Side-chain swaps in a minibinder against RimM

The target was the 16S rRNA processing protein RimM, from a hydrothermal vent metagenome.

Target sequence: MTKEFKKDHASAGSLSQLRDGENLQIAAGRLTGPHGVRGEIKLLPFFPDAFASLVGHTLLIESDKNSSVTQKKIVSIRGGERPIVKLEGIDSPEEARLICPATALAPLKLMPPLPEGKYYYEQIVGLPVVNLEGEPLGRLAGFFSAGEKDVWQIKTADGGELLLPCIPETLKKVDLSKGEIVMEPMEEF

Starting binder: SPEEREAIIQRLKKRFLDRANDALQDGELSDDEREIVRAVAEELLRNSPNGAHRRFAEAILRALDQ

Structure prediction before any mutation:
């Protein structure tokens, strides 16, 4: 008989596991719909050069239809600017349609390192945000695009929120080793 | 759902512009901040189903041009 060890602090551990370096999953592309009759799928890569290096690796596939997550190996990618991906085990348009639309998730370790000062959002979402004095502002909860820059949503402890643009006046530091973000609120400028 | 997510994003953009308008009226926006405020206002003007929000975005854009 096999013996199982009890997990400790499962709820907090789940978030910590998602942020544990090599286990962190990065949204690498969208599987948008079937292509052809052999189960190939149209791909919108979020990081085109990086997605090509994922061939031969098993990714998590998160389907929008039922929030299910499955593992699928990337068998091949073709088509250049309009990439088409073949997943192991998906061999008909009907099977492709059951999965799509979906997000392909890749482990951080398989993703290219980003230049200094750039981050995958999965690395920083949920981190505590403090001001220059170290006082807590909240936690990073989301973002939206504003041209070539983003506005970050910081949820505060009282249930409110701050909407801070990611520009040098507001974003001072992202310290992944300490697990915190340093921002200066916009309205005090 | 996609519709719910889009509605949340539009609400956040409107709230961002509300807060930015206060700073704009006080002359407290840097050039970088003004660029972001412009981008958000232009998107809200293009995409919001709410006519009052679109009129607000237009007013923000006029103020930024001053």
């Amino acid at each position: 008989m096999t013996k199982e060890f009890k997990k400790d602090h499962a709820s907090a551990g789940s978030l910590s596991q998602l942020r544990d370096g090599e286990n962190l999953q990065i949204a690498a592309g969208r599987l948008t719909g079937p292509h052809g009759v052999r189960g190939e799928i149209k791909l919108l890569p979020f990081f085109p050069d990086a997605f090509a290096s994922l061939v031969g690796h098993t990714l998590l596939i998160e389907s929008d239809k039922n929030s299910s997550v499955t593992q699928k190996k990337i068998v091949s990618i073709r088509g250049g600017e309009r990439p088409i991906v073949k997943l192991e085990g998906i061999d008909s348009p009907e099977e492709a349609r059951l999965i799509c639309p979906a997000t392909a998730l890749a482990p951080l370790k398989l993703m290219p390192p980003l230049p200094e000062g750039k981050y995958y959002y999965e690395q920083i979402v949920g981190l505590p945000v403090v001001n220059l004095e170290g006082e807590p502002l909240g936690r990073l909860a989301g973002f939206f695009s504003a041209g070539e820059k983003d506005v970050w949503q910081i949820k505060t402890a009282d249930g409110g929120e701050l909407l801070l643009p990611c520009i040098p006046e507001t974003l001072k530091k992202v310290d992944l080793s300490k697990g915190e973000i340093v921002m200066e609120p916009m309205e005090e400028f | 759902s996609p519709e719910e997510r889009e509605a949340i994003i539009q609400r956040l953009k409107k709230r961002f512009l509300d807060r930015a308008n206060d700073a704009l009226q006080d002359g407290e926006l840097s050039d970088d901040e003004r660029e972001i405020v412009r981008a958000v206002a232009e998107e809200l003007l293009r995409n919001s189903p709410n006519g009052a929000h679109r009129r607000f975005a237009e007013a923000i854009l006029r103020a930024l041009d001053q």

Every structure and outcome here was computed, and none was measured at the bench.

Variant 1. R19M/A39W changed an arginine that hydrogen-bonded to the backbone of target E161 and an alanine resting on target A146. Predicted binding was lower than for the starting design, which remained the template. No reliable pose emerged. Methionine cannot donate that hydrogen bond, and tryptophan may have been too bulky.

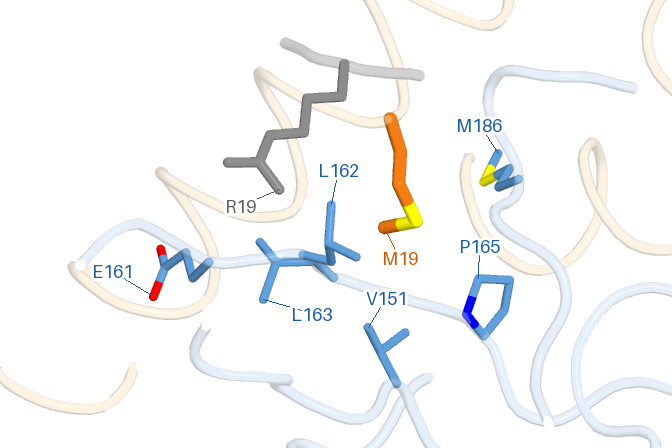
R19M laid onto the earlier pose near target E161, L163 and P165, with the old side chain gray, the new one orange and target residues blue. In every panel, a dashed line is a polar contact in that particular model; the text counts only contacts that most of the models share.

Variant 2. K13F/E33W put aromatics where K13 lay against target F144 and E33 against target M186. The prediction was reduced binding. The complex could not be placed with confidence, leaving no sign that either ring had found a useful surface.

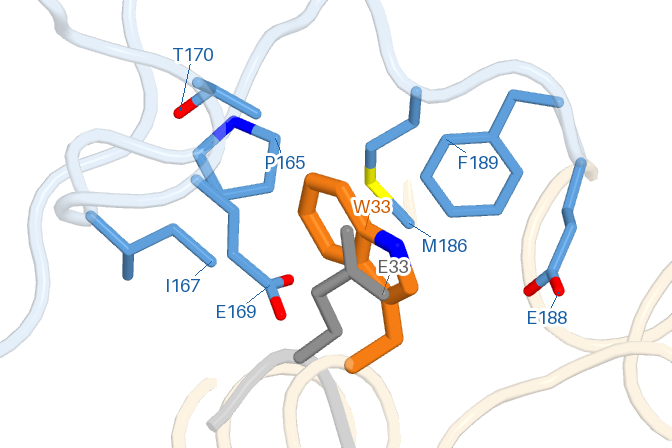
E33W with target P165, I167, M186 and F189.

Variant 3. K13R/A20E changed the lysine on target F144 and an alanine with no steady partner. We would expect weaker binding than the template's. The pose was uncertain. Since K13R kept its charge, the new acid was a plausible suspect, though the swaps were not separated.

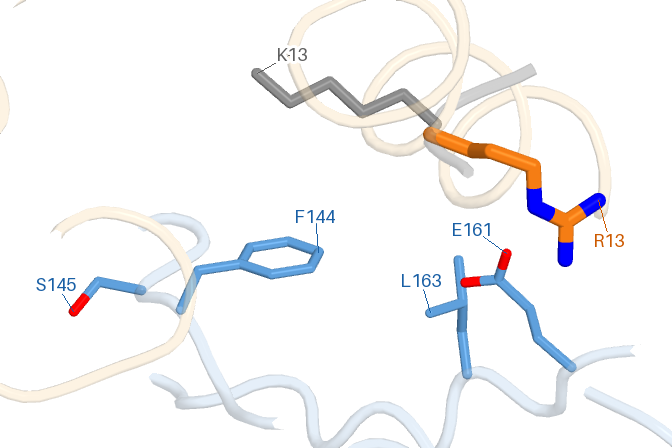
K13R with target F144, S145, E161 and L163.

Variant 4. R11E/L29H altered two residues without lasting target contacts, in the binder's first helix and its loop. This was probably a weaker binder than the template. With no dependable pose, contacts could not explain the loss.

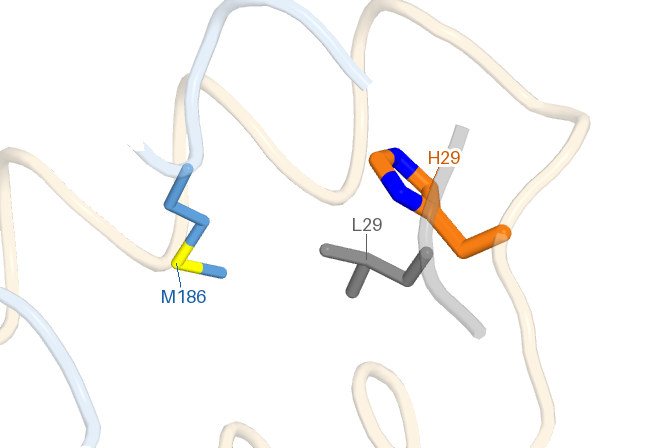
L29H laid onto the earlier pose, near target M186.

Variant 5. A39G/E43S trimmed two side chains on the second helix, where A39 touched target A146 and E43 had no regular partner. Modelled binding fell. The docking was again unclear; glycine may have cost a small contact or loosened the helix.

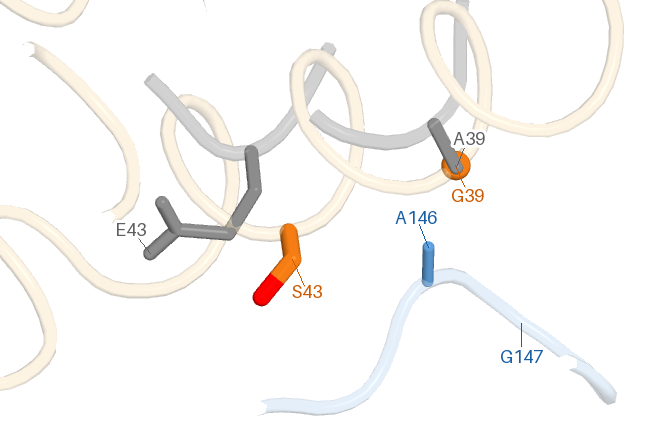
A39G and E43S with target A146 and G147.

Variant 6. A20K/V37E put charges at two nonpolar positions, neither in steady contact with the target. The predicted call was reduced binding. No convincing pose formed. Both charges tried at position 20 had now fared poorly, perhaps because that spot needed to stay nonpolar.

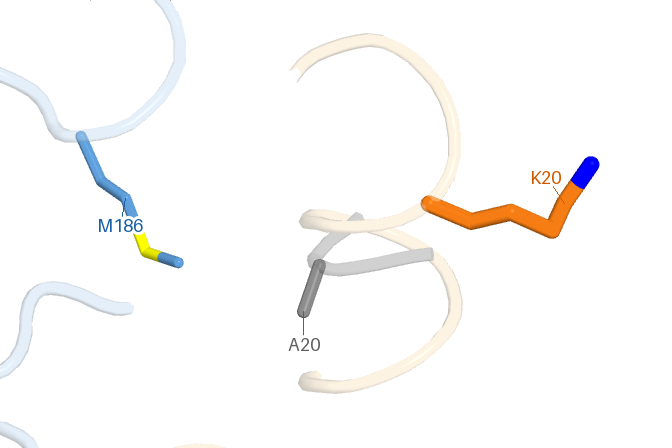
A20K laid onto the earlier pose, near target M186.

Variant 7. P2F/I8N replaced two first-helix residues that had no consistent target contact. We would expect stronger binding, and this variant became the template. F2 still had no partner, and N8 only grazed target A10. Elsewhere, binder F16 gained target P165, while binder I36 traded target I167 for V151. The benefit may have been indirect, as the new side chains explained little.

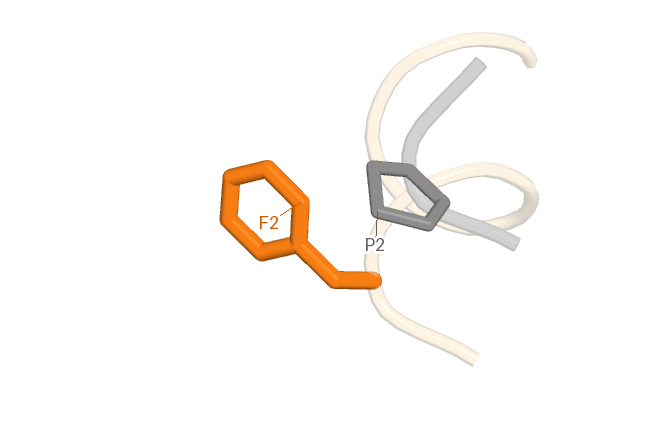
P2F, with no target residue near enough to draw.

Variant 8. R5Q/A23G changed an arginine close to the like-charged target K6 and an alanine that brushed target E188. It was probably as good a binder as the template, which stayed. Q5 hydrogen-bonded to the backbone of target K6, but the new contacts of binder F16 and I36 with target P165 and V151 vanished. Gains and losses may have cancelled.

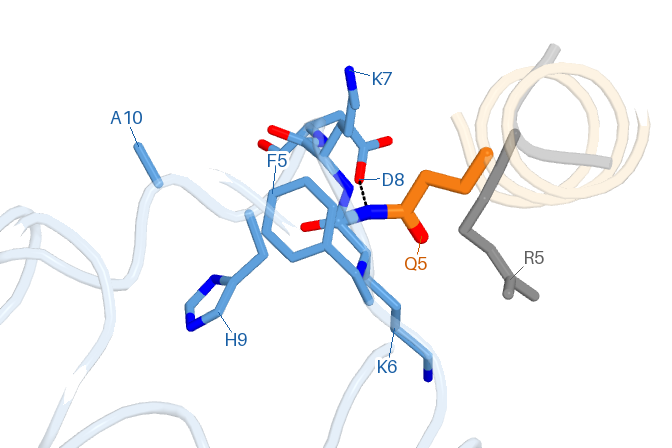
R5Q with target K6 and its neighbors from F5 to A10.

Variant 9. I9Y/A23R enlarged two lightly engaged residues, I9 near target A10 and F144, and A23 near target E188. Predicted binding dropped. Y9 met target K6 and D8 and hydrogen-bonded to the K7 backbone, while R23 lay on target E187 and F189. Binder R19, however, lost its hydrogen bond to target E161. The added contacts apparently did not repay what they disturbed.

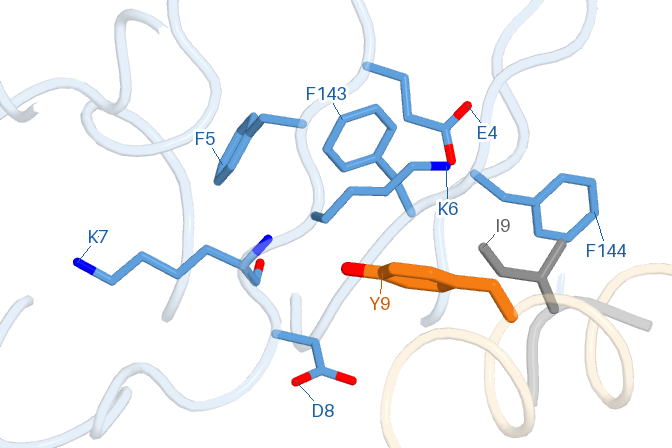
I9Y with target K6, K7, D8, F143 and F144.

Variant 10. E3R/L12I/R46A changed a leucine seated on target F144 and Q153, plus two residues with no stable contact. The prediction was enhanced binding, making this the new template. The pose shifted: I12 added target L163, R3 just reached target D64, and A46 stayed free. Binder F2 now met target F46, binder R5 met target Y121, and binder N8 hydrogen-bonded to target Q153. Fuller engagement of the first helix probably helped, though no swap could be credited alone.

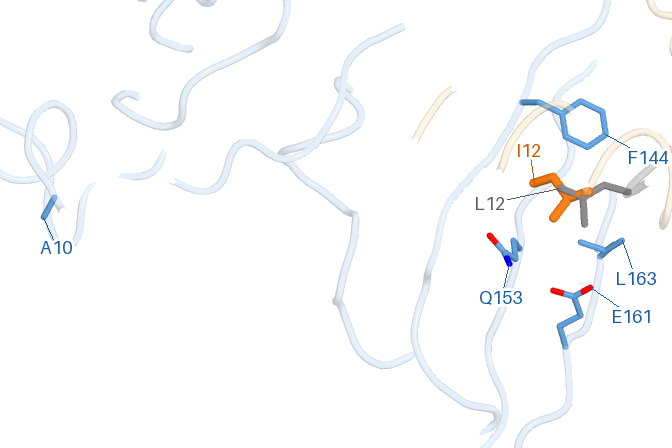
L12I with target F144, Q153, E161 and L163.

Variant 11. F2W/N8Q enlarged the ring lying on target R30 and F46 and lengthened the amide bonded to target Q153. We would expect much weaker binding than the template's. The binder moved, and W2 kept target R30 and made a backbone hydrogen bond to D64 but left F46. Q8 found no partner, and binder I12 lost target Q153. The larger side chains probably did not fit the previous arrangement.

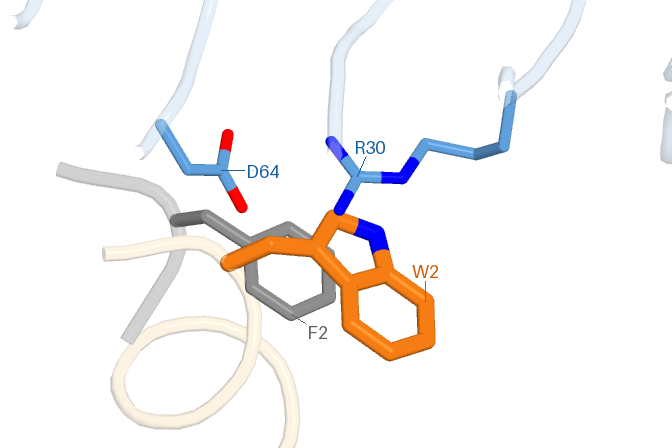
F2W with target R30 and D64, the old binder laid onto the new pose.

Variant 12. E33Q/E43G removed two acids, E33 lying on target M186 and E43 skimming target A146. This was probably a far stronger binder, and it took over as the template. Q33 hydrogen-bonded to the backbone of target E187 and lay against F189, while G43 sat lightly by target A146 and G147. Binder F2 and I12 added target A27 and F143, respectively. A neutral amide likely suited the target's acidic tail, since it could donate a hydrogen bond without being repelled, but G43 may also have contributed.

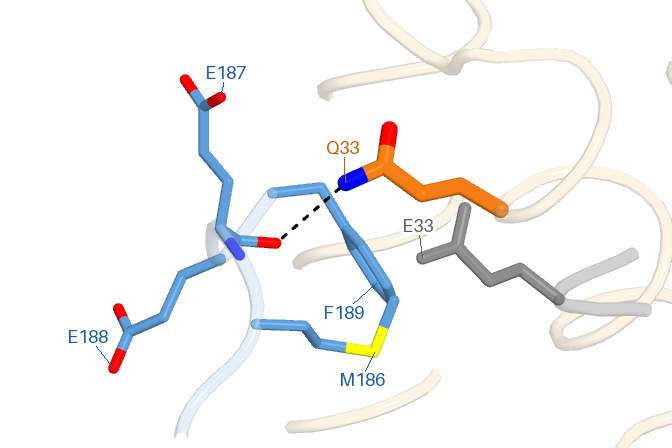
E33Q with target M186, E187, E188 and F189.

Variant 13. R15K/I36P changed an arginine that touched target L163 and formed a salt bridge with E161, and an isoleucine on target P165 and M186. Computed binding was lower. K15 kept the arginine's contacts, but P36 lost target M186, and binder R19 left target E161 and L163. Proline, which lacks the backbone NH a helix needs, was the likelier cause.

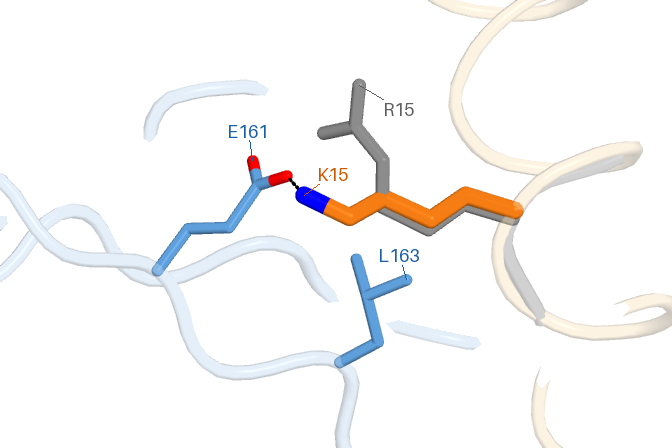
R15K with target E161 and L163.

Variant 14. R5K/I12H altered the arginine engaging target Y121 and E122, and the isoleucine nestled among target F143, F144, Q153 and L163. The predicted call was sharply reduced binding. No trustworthy pose remained. Lysine kept the charge, so the stronger suspicion fell on a polar histidine in a largely hydrophobic site.

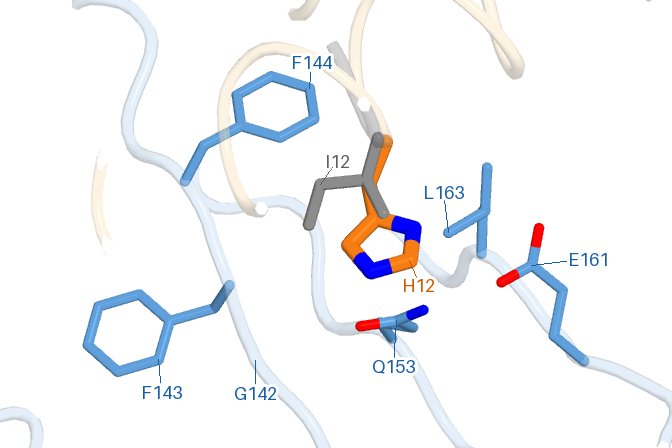
I12H laid onto the earlier pose among target F143, F144, Q153 and L163.

Variant 15. A23V/Q33E/L44Y changed A23 on target F189, Q33 on target E187 and F189, and L44 on target F144 and A146. We would expect far weaker binding. V23 only brushed the target's tail, E33 lay on target M186 and F189 without the hydrogen bond, and Y44 lost the leucine's contacts. This fitted a preference for glutamine at 33, although the other swaps could share the blame.

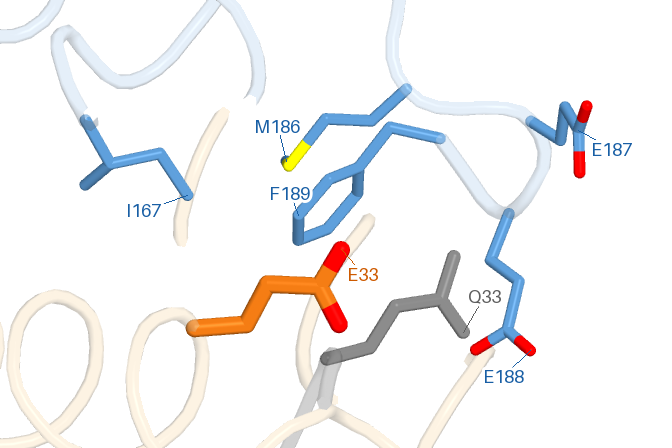
Q33E with target M186, E187, E188 and F189.

Variant 16. N8S/A20V shortened the residue bonded to target Q153 and enlarged an alanine that now touched target F189. It probably bound about as well as the template, which was kept. S8 gave up the hydrogen bond and grazed target Y121 and A141, while V20 stayed on F189. That bond therefore seemed dispensable, unless valine made up for it.

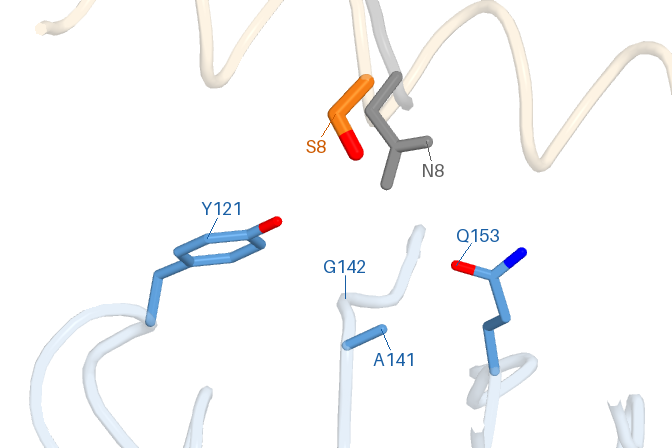
N8S with target Y121, A141, G142 and Q153.

Variant 17. F2Y/I9F added a hydroxyl to the ring on target A27, R30, F46 and T103, and enlarged an isoleucine at the edge of target Y121, F143 and F144. Predicted binding declined. Y2 lost target A27, while F9 settled on target F143. The hydroxyl may have fitted poorly, or position 9 may have disfavored a ring, as variant 9 also suggested.

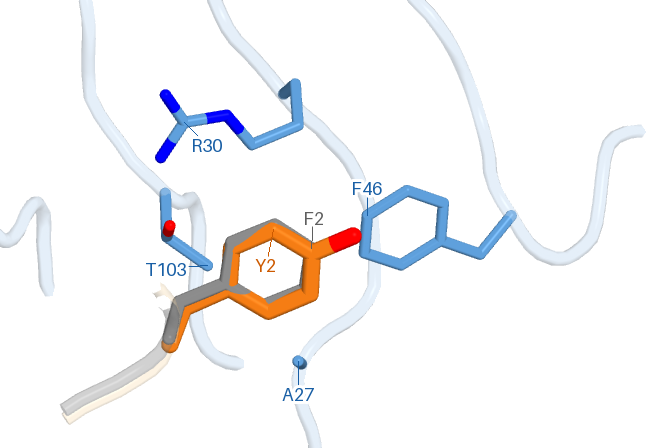
F2Y with target A27, R30, F46 and T103.

Variant 18. F2K/V40S made polar both that same phenylalanine and a valine on target F144, A146 and K149. The prediction was greatly reduced binding. The pose shifted, K2 had no steady partner, and S40 hardly reached target F144 and A146. Binder R3 and R5 also lost their contacts. Removing nonpolar packing from both helices probably unseated the binder.

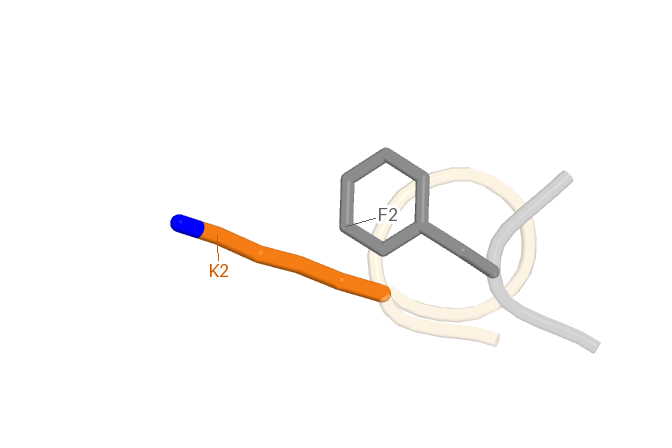
F2K, the old binder laid onto the new pose, with no target residue near enough to draw.

The best design was variant 12, carrying P2F/E3R/I8N/L12I/E33Q/E43G/R46A. It had a confidently modelled interface and was predicted to bind far better than the start.

Final binder: SFREREANIQRIKKRFLDRANDALQDGELSDDQREIVRAVAEGLLANSPNGAHRRFAEAILRALDQ

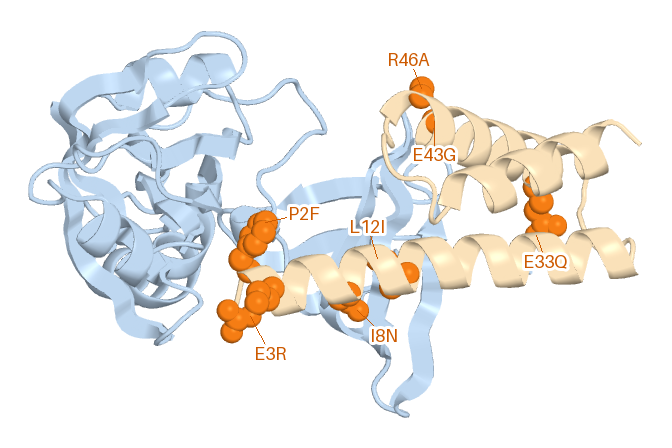
The final complex, target pale blue and binder pale orange, with side chains that differ from the start as orange spheres.

Because swaps always came in groups, preferences at single positions remained inferences. The predictions favored a hydrophobic center, with binder I12, F16, V40 and L44 around target F144, and binder I36 on target P165 and M186. At the start of the first helix, they favored phenylalanine at position 2, against target A27, R30, F46 and T103. Basic side chains at binder positions 5, 15 and 19 suited the acids at target E122 and E161. Target F189 was best served by nonpolar neighbors, binder F16, A20, A23, L29 and V37, with neutral Q33 bonding to the nearby E187 backbone. Position 8 tolerated asparagine or serine.

The predictions argued against polar residues at binder positions 12 and 40, charges at 20 and 37, an acid at 33, proline at 36, and aromatic rings at 9, 39 and 44. Every replacement of F2 or K13 also came in a variant with weaker predicted binding.